Designing a nanobody against a cyanobacterial heavy-metal-associated domain

One aspartate stands out at this binding site: it is the only acidic side chain on the helical part of the surface, which adjoins an exposed strand. The target is a heavy-metal-associated domain-containing protein from Cyanobacteriota, and the binder is a nanobody. All structures here are models, and computation, not experiment, decides whether a swap strengthens, weakens or maintains binding.

Target sequence: MPIQLYVPSIICKNCADKVAQAIVNTDPKAAVKIDLETKHVEAETQATELAVRTAIAAIGTQSTKKRLRK

Starting nanobody: QVQLVESGGGSVQAGGSLRLSCAASGYTSSIYYMGWFRQAPGKEREGVAALRTSGGSTYYADSVKGRFTVSLDNAKNTVYLQMNSLKPEDTALYYCAATSFYINDRLDPRLYDYWGQGTQVTVSA

Modelled complex:
């Protein structure tokens, strides 16, 4: 299954691009989709969830596992 | 949802030129890359050219470098493929595609999630 994260600090396209780039730097074969309205990040990657969250944290951004709305 | 509409296909003699257009509509702000792909009879679909919608970086298959140019008109949400010095081996059904994924393999058709219906390009010897 793809890795799904919630990244509340994504408030603009530029912030989203930085998060996506961090994930792709970790796994060059990754495909990353970000929804700016929900701040959800979906990553199709061979990297572990820990590696992805570590890469996001390294750019100064917090993440959590995606939760169901409600 | 993103809708893609291609135009500009046709028949041309070898050495000729064609310009393909792809108009995008819908939720285009979520699109990271747009590109052109082609499929000749009996062959797999292959990437031809792509660009990043922000920043303007372009990517080309080796077989078309120097002959084809991909470009974007942001005001019209339209991607163009200028095809010069056409060869019979360029004959194919050409597809416009877009992806909402941030990727490195920009010419991999498996990573594109929106597709047009295709426009035929035929190059006669």
């Amino acid at each position: 299954m793809p890795i799904q994260l919630y990244v509340p600090s994504i408030i603009c396209k530029n912030c989203a691009d930085k998060v996506a780039q961090a994930i792709v730097n970790t796994d060059p074969k990754a495909a990353v989709k970000i929804d700016l309205e929900t701040k959800h990040v979906e990553a199709e990657t061979q990297a572990t969830e820990l590696a992805v969250r570590t890469a996001i944290a390294a750019i100064g951004t917090q993440s959590t596992k995606k939760r169901l709305r409600k | 949802q993103v809708q893609l509409v291609e135009s500009g296909g046709g028949s041309v003699q070898a050495g000729g030129s064609l310009r393909l257009s792809c108009a995008a509509s819908g939720y285009t702000s979520s699109i990271y890359y747009m590109g052109w792909f082609r499929q000749a009879p009996g062959k797999e679909r292959e990437g031809v050219a792509a660009l990043r919608t922000s920043g303007g970086s372009t990517y080309y298959a080796d077989s078309v470098k120097g002959r084809f140019t991909v470009s974007l008109d942001n005001a019209k949400n339209t991607v163009y493929l200028q095809m010069n010095s056409l060869k019979p081996e360029d004959t194919a059904l050409y597809y416009c595609a877009a992806t909402s994924f941030y990727i490195n393999d920009r010419l991999d058709p498996r990573l594109y999630d929106y597709w047009g219906q295709g426009t035929q390009v035929t190059v006669s010897a």

Numbering is sequential along each chain, not by an antibody scheme. At the start, the binder's Arg52, in CDR2, forms a salt bridge with that aspartate, the target's Asp17. Binder residues 101 to 105, in CDR3, lie against the target's helix, the following loop and the strand. Each round is compared with the working design, the best so far.

Round 1. Phenylalanine in place of Ile103, in CDR3, ranks better and is kept. Both side chains rest on the target's Ala31, and the broader ring may cover this small residue more fully. Elsewhere, the binder's Phe101 gains contact with target Glu42, while its Asn104 stops packing against target Pro28.

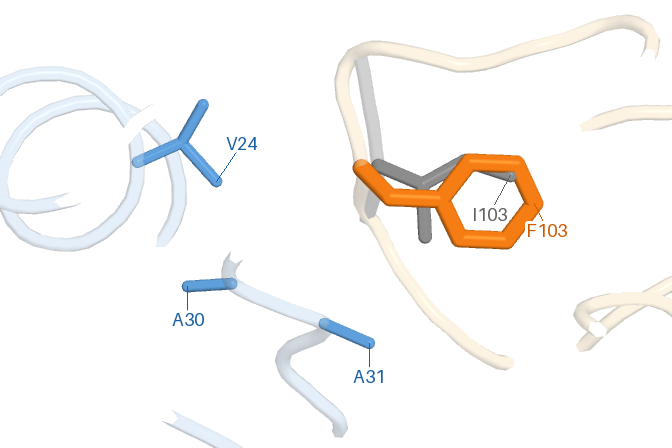
Phenylalanine (orange) in place of Ile103 (gray), with target Val24, Ala30 and Ala31 (blue). Dashes in these pictures mark polar contacts in a single prediction; only those that persist from model to model count as bonds in the text.

Round 2. Alanine in place of Leu111, in CDR3, is predicted to be very harmful. The leucine has no steady contact with the target, yet the variant cannot be placed with confidence. Perhaps leucine supports the loop's shape from within the nanobody.

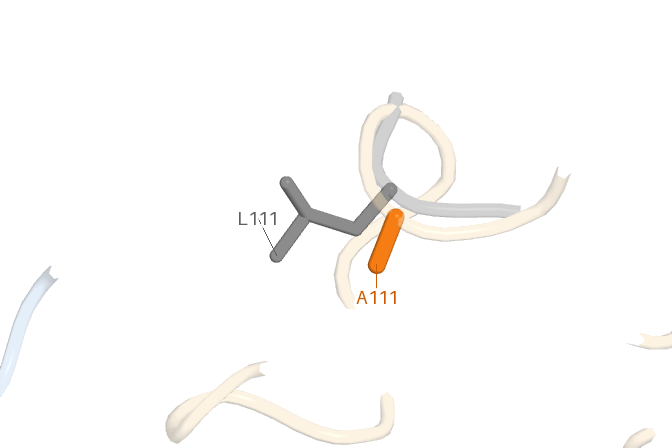
Alanine in place of Leu111, overlaid on the earlier pose, with no target residue near enough to draw.

Round 3. With phenylalanine in place of Tyr102, in CDR3, predicted binding is improved, and the swap is carried forward. The ring still lies against the target's Ala20, Gln21 and Val24, and the backbone still hydrogen-bonds to that of target Val32. The hydroxyl's bond to Gln21 disappears, suggesting that this largely nonpolar patch prefers a plain ring.

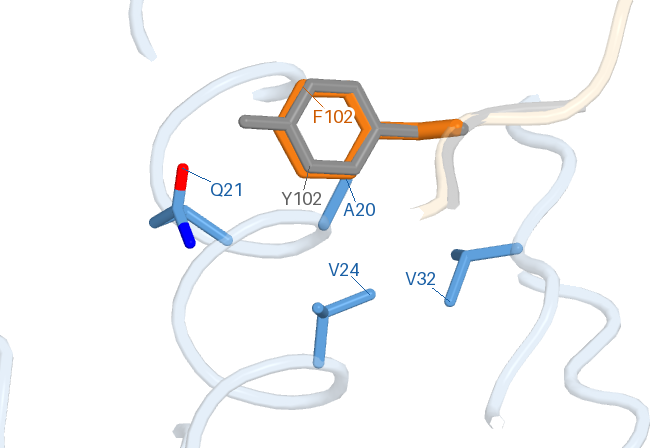
Phenylalanine in place of Tyr102, with target Ala20, Gln21, Val24 and Val32.

Round 4. Tryptophan in place of Ser54, in CDR2, is inferior by the score. Serine only grazes the target's Lys13 and Asp17, whereas tryptophan presses against both. A bulky ring may shield these charges from water without compensating them.

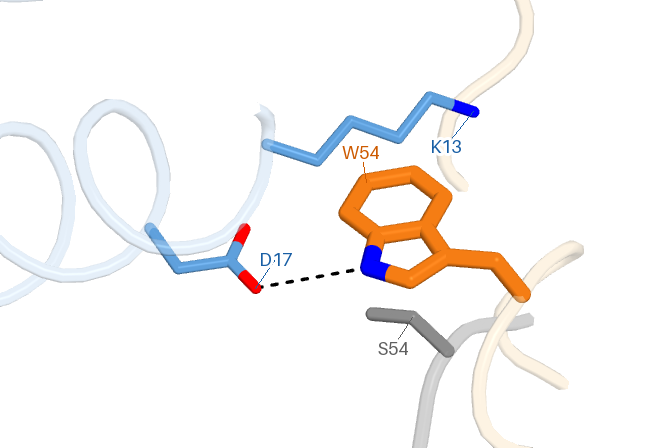
Tryptophan in place of Ser54, with target Lys13 and Asp17.

Round 5. Serine in place of Phe102 ranks far worse. No reliable pose emerges, probably because a small polar side chain cannot replace the ring's cover of the target's Ala20, Gln21 and Val24.

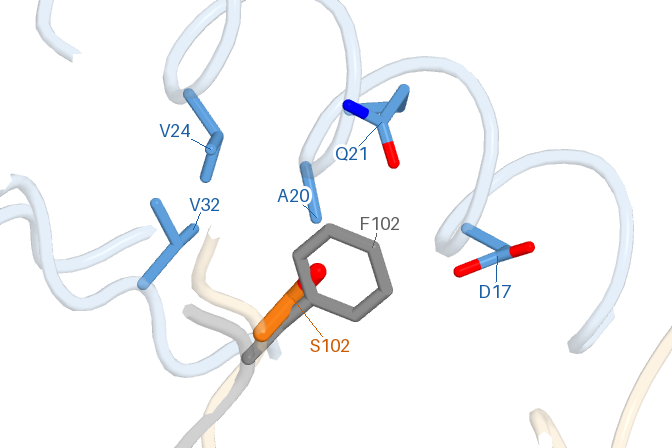
Serine in place of Phe102, with target Asp17, Ala20, Gln21, Val24 and Val32.

Round 6. Tryptophan in place of Phe102 is predicted to destabilize the complex severely. Again the pose is uncertain. Aromatic character is evidently not enough, and the double ring may be too large to fit against the helix while the backbone pairs with target Val32.

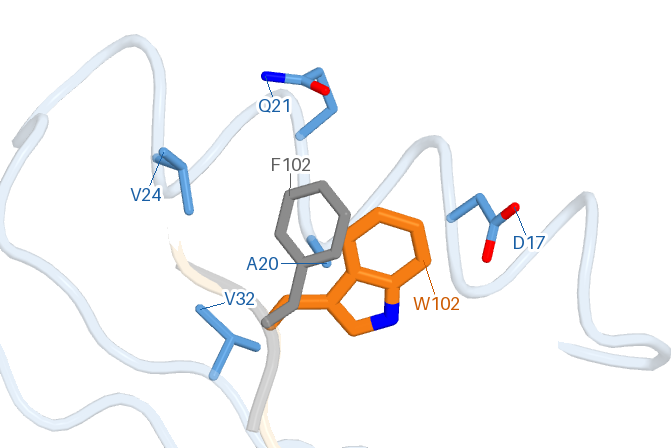
Tryptophan in place of Phe102, with target Asp17, Ala20, Gln21, Val24 and Val32.

Round 7. Proline in place of Phe102 sharply reduces predicted binding, leaving no dependable pose. Proline lacks both the aromatic ring and a backbone NH, so it plausibly disrupts the packing on the helix and the pairing with target Val32 together.

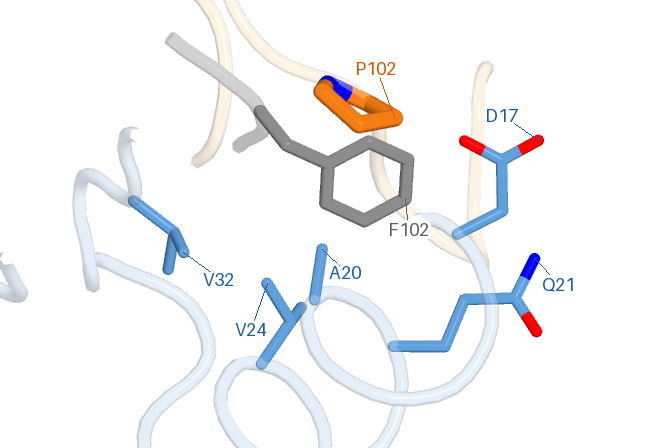
Proline in place of Phe102, with target Asp17, Ala20, Gln21, Val24 and Val32.

Round 8. Lysine in place of Arg52 is far inferior by the score. The positive charge remains, but the salt bridge with target Asp17 goes, and lysine finds no lasting partner. The binder's Ser100 also loses contact with target Lys33. Arginine's longer reach and forked tip probably suit the carboxylate better.

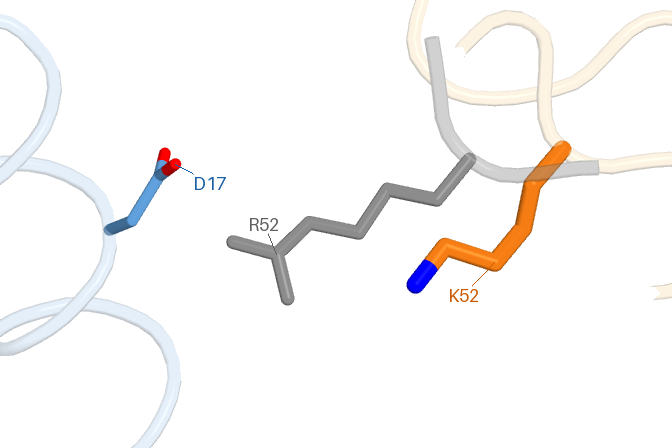
Lysine in place of Arg52, with target Asp17.

Round 9. Leucine in place of Phe101, in CDR3, ranks much worse. The phenylalanine spreads over the target's Ala31, Val32, Lys33 and Glu44, while the leucine variant has no trustworthy pose. This strand surface seems to need a broad, flat side chain, beyond mere hydrophobicity.

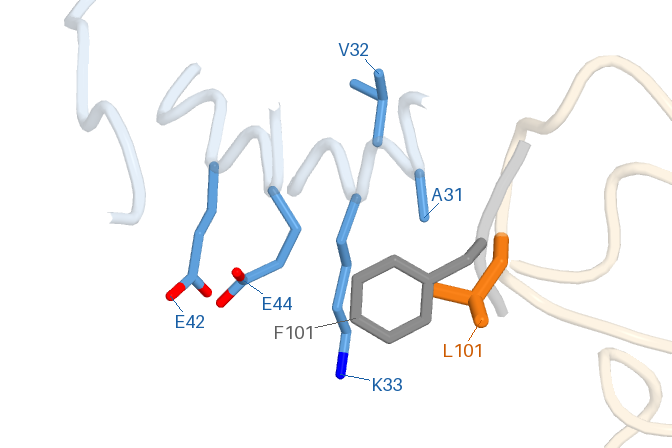
Leucine in place of Phe101, with target Ala31, Val32, Lys33, Glu42 and Glu44.

Round 10. Glutamate in place of Phe101 is predicted to be very harmful, and its pose is unresolved. Although target Lys33 offers an opposite charge, the swap removes the ring and would bring an acid near target Glu42 and Glu44. Since leucine also does badly, losing the ring may be explanation enough.

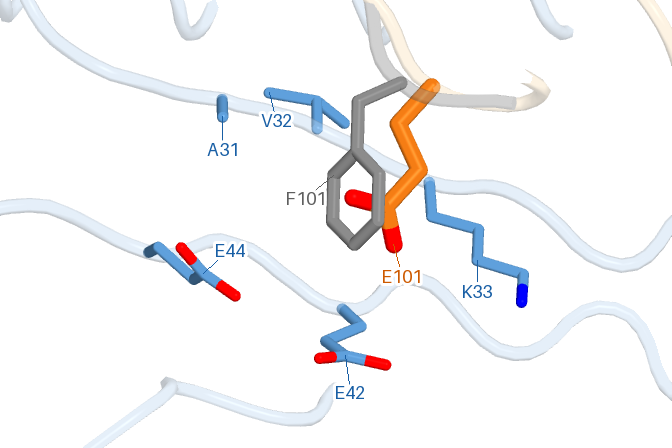
Glutamate in place of Phe101, overlaid on the earlier pose, with target Ala31, Val32, Lys33, Glu42 and Glu44.

Round 11. With histidine in place of Phe103, predicted binding is greatly reduced. Histidine still lies on target Ala31, so the contacts do not explain the drop. Taken with isoleucine, the result suggests a preference for a large nonpolar side chain.

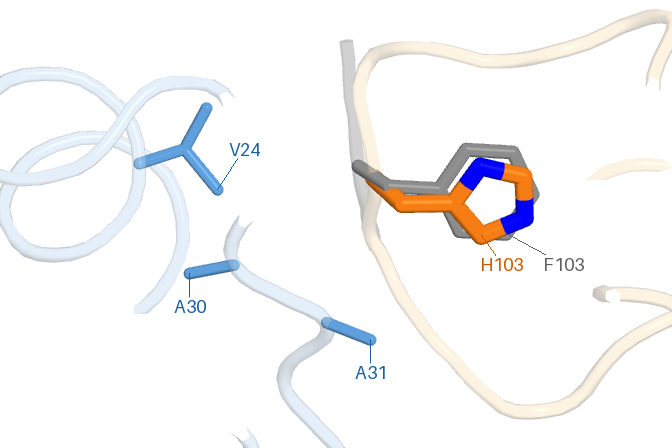
Histidine in place of Phe103, with target Val24, Ala30 and Ala31.

Round 12. Phenylalanine in place of Tyr32, in the binder's CDR1, ranks far worse. Tyrosine lightly brushes the target's Lys13, Ala16, Asp17, Ala20, Val32 and Ile34. Phenylalanine settles against Ala16, Asp17 and Ile34, and the binder's Tyr27 gains contact with target Glu37. Firmer packing apparently cannot make up for losing a polar group beside Asp17.

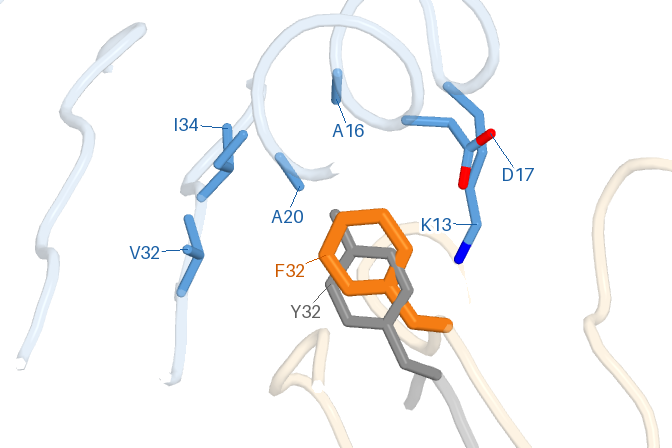
Phenylalanine in place of Tyr32, with target Lys13, Ala16, Asp17, Ala20, Val32 and Ile34.

Round 13. Tryptophan in place of Tyr32 is predicted to destabilize the complex. It lies against the target's Lys13, Ala16, Asp17 and Ile34, and the binder's Ser29 and Ile31 gain backbone hydrogen bonds to Lys13. However, binder Ser100 loses touch with target Lys33, so the larger ring may shift the binder unfavorably.

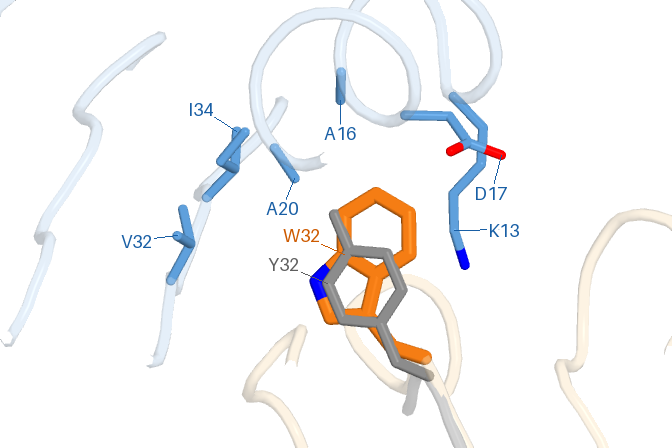
Tryptophan in place of Tyr32, with target Lys13, Ala16, Asp17, Ala20, Val32 and Ile34.

Round 14. Glutamate in place of Ser100, in CDR3, is superior by the score and joins the working design. Serine simply rests against target Lys33. Glutamate keeps that contact and adds a salt bridge, the likely source of the gain.

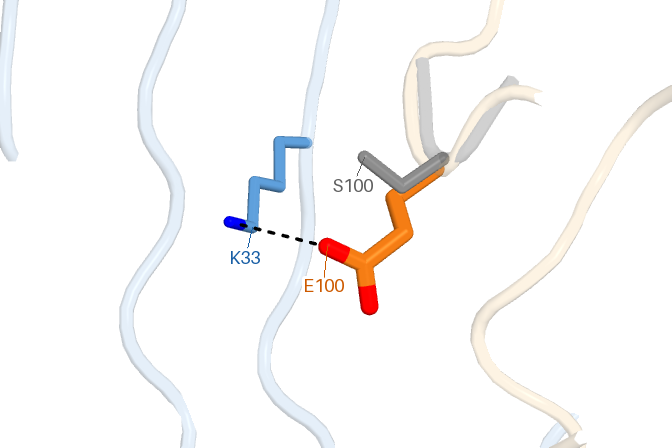
Glutamate in place of Ser100, with target Lys33.

Round 15. Tryptophan in place of Tyr32, now alongside Glu100, again ranks worse. In this working design the tyrosine hydrogen-bonds to target Asp17. Tryptophan trades that bond for packing on the target's Lys13, Ala16 and Asp17, and a new bond from binder Ser54 to Asp17 does not appear to compensate.

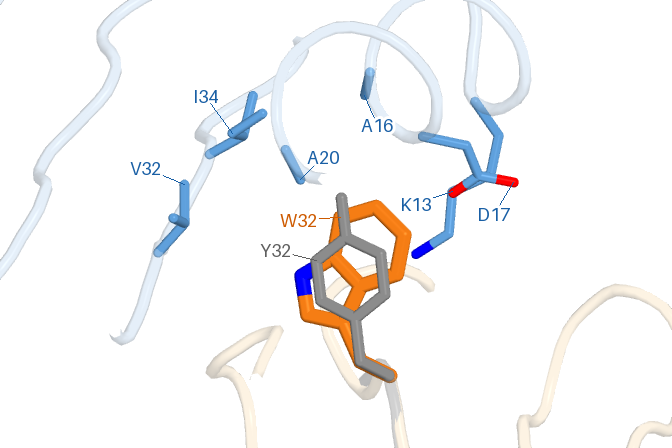
Tryptophan in place of Tyr32, with target Lys13, Ala16, Asp17, Ala20, Val32 and Ile34.

Round 16. Tyrosine in place of Phe102 reduces predicted binding. The hydrogen bond to target Gln21 returns, the ring and backbone contacts persist, and binder Asn104 gains contact with target Val24. As in round 3, the bond may not repay the cost of stripping water from the hydroxyl.

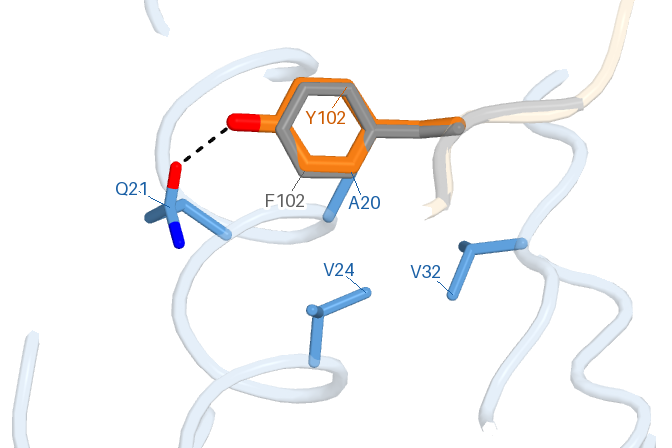
Tyrosine in place of Phe102, with target Ala20, Gln21, Val24 and Val32.

Round 17. Tryptophan in place of Ser54, on the current working design, is predicted to be very harmful. A glancing contact with target Asp17 becomes packing against both Lys13 and Asp17, and binder Asn104 meets target Val24. Crowding the charged residues is again a plausible cause.

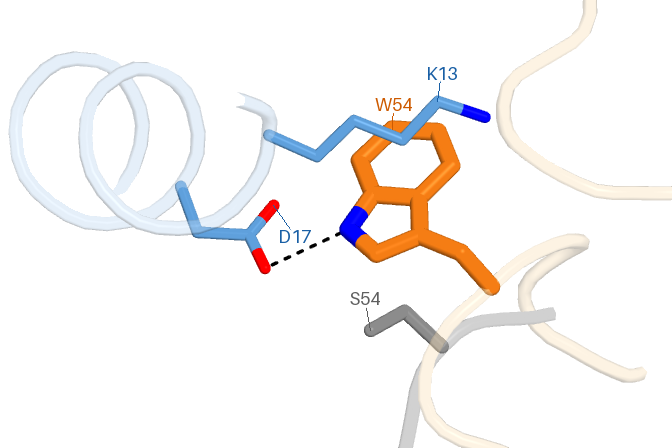
Tryptophan in place of Ser54, with target Lys13 and Asp17.

Round 18. Phenylalanine in place of Tyr33, in CDR1, is inferior by the score. Neither side chain touches the target consistently, so the contacts offer no explanation.

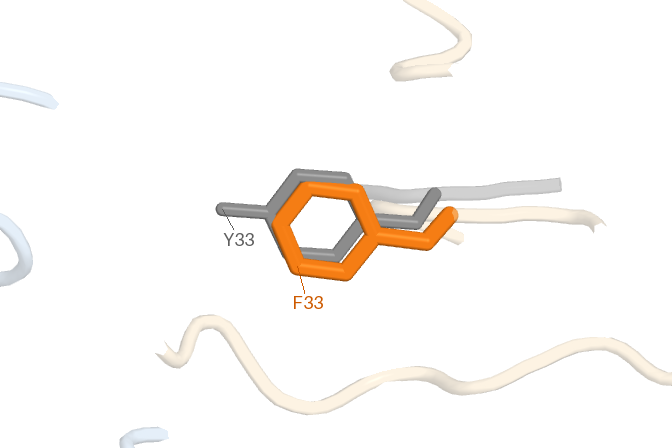
Phenylalanine in place of Tyr33, with no target residue near enough to draw.

The best design overall comes from round 14 and carries Glu100, Phe102 and Phe103. It ranks far better than the start, and its predicted interface is moderately confident.

Final nanobody: QVQLVESGGGSVQAGGSLRLSCAASGYTSSIYYMGWFRQAPGKEREGVAALRTSGGSTYYADSVKGRFTVSLDNAKNTVYLQMNSLKPEDTALYYCAATEFFFNDRLDPRLYDYWGQGTQVTVSA

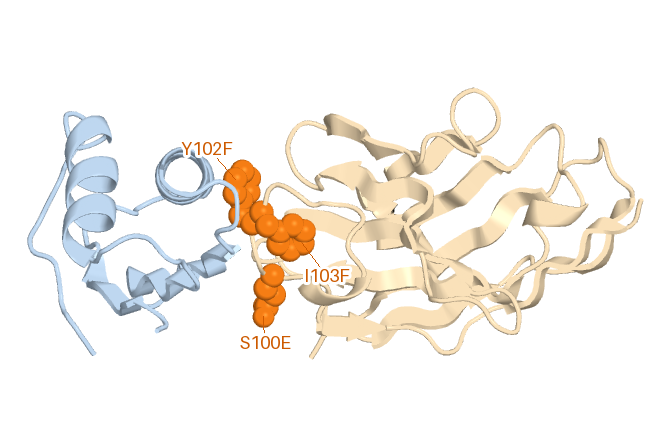
The final complex, with the target pale blue, the binder pale orange and the changed side chains as orange spheres.

For this target, the predictions favor three consecutive phenylalanines in CDR3. The binder's Phe101 covers the target strand from Ala31 to Lys33, along with Glu42. Its Phe102 lies on target Ala20, Gln21 and Val24 while pairing backbones with Val32, and its Phe103 covers Ala31. Specific polar contacts flank this core: binder Arg52 and Tyr32 engage target Asp17, Glu100 pairs with target Lys33, and Asn104 hydrogen-bonds to the backbone of target Pro28.

The predictions disfavor every alternative tried at the three phenylalanines, as well as lysine at binder position 52, tryptophan at 54, and phenylalanine or tryptophan at 32. They also favor keeping the binder's Leu111 and Tyr33, although neither holds the target directly. Extra contacts alone do not improve predicted binding: the preference is for well-fitted rings on the nonpolar patches and suitable polar partners for Asp17 and Lys33.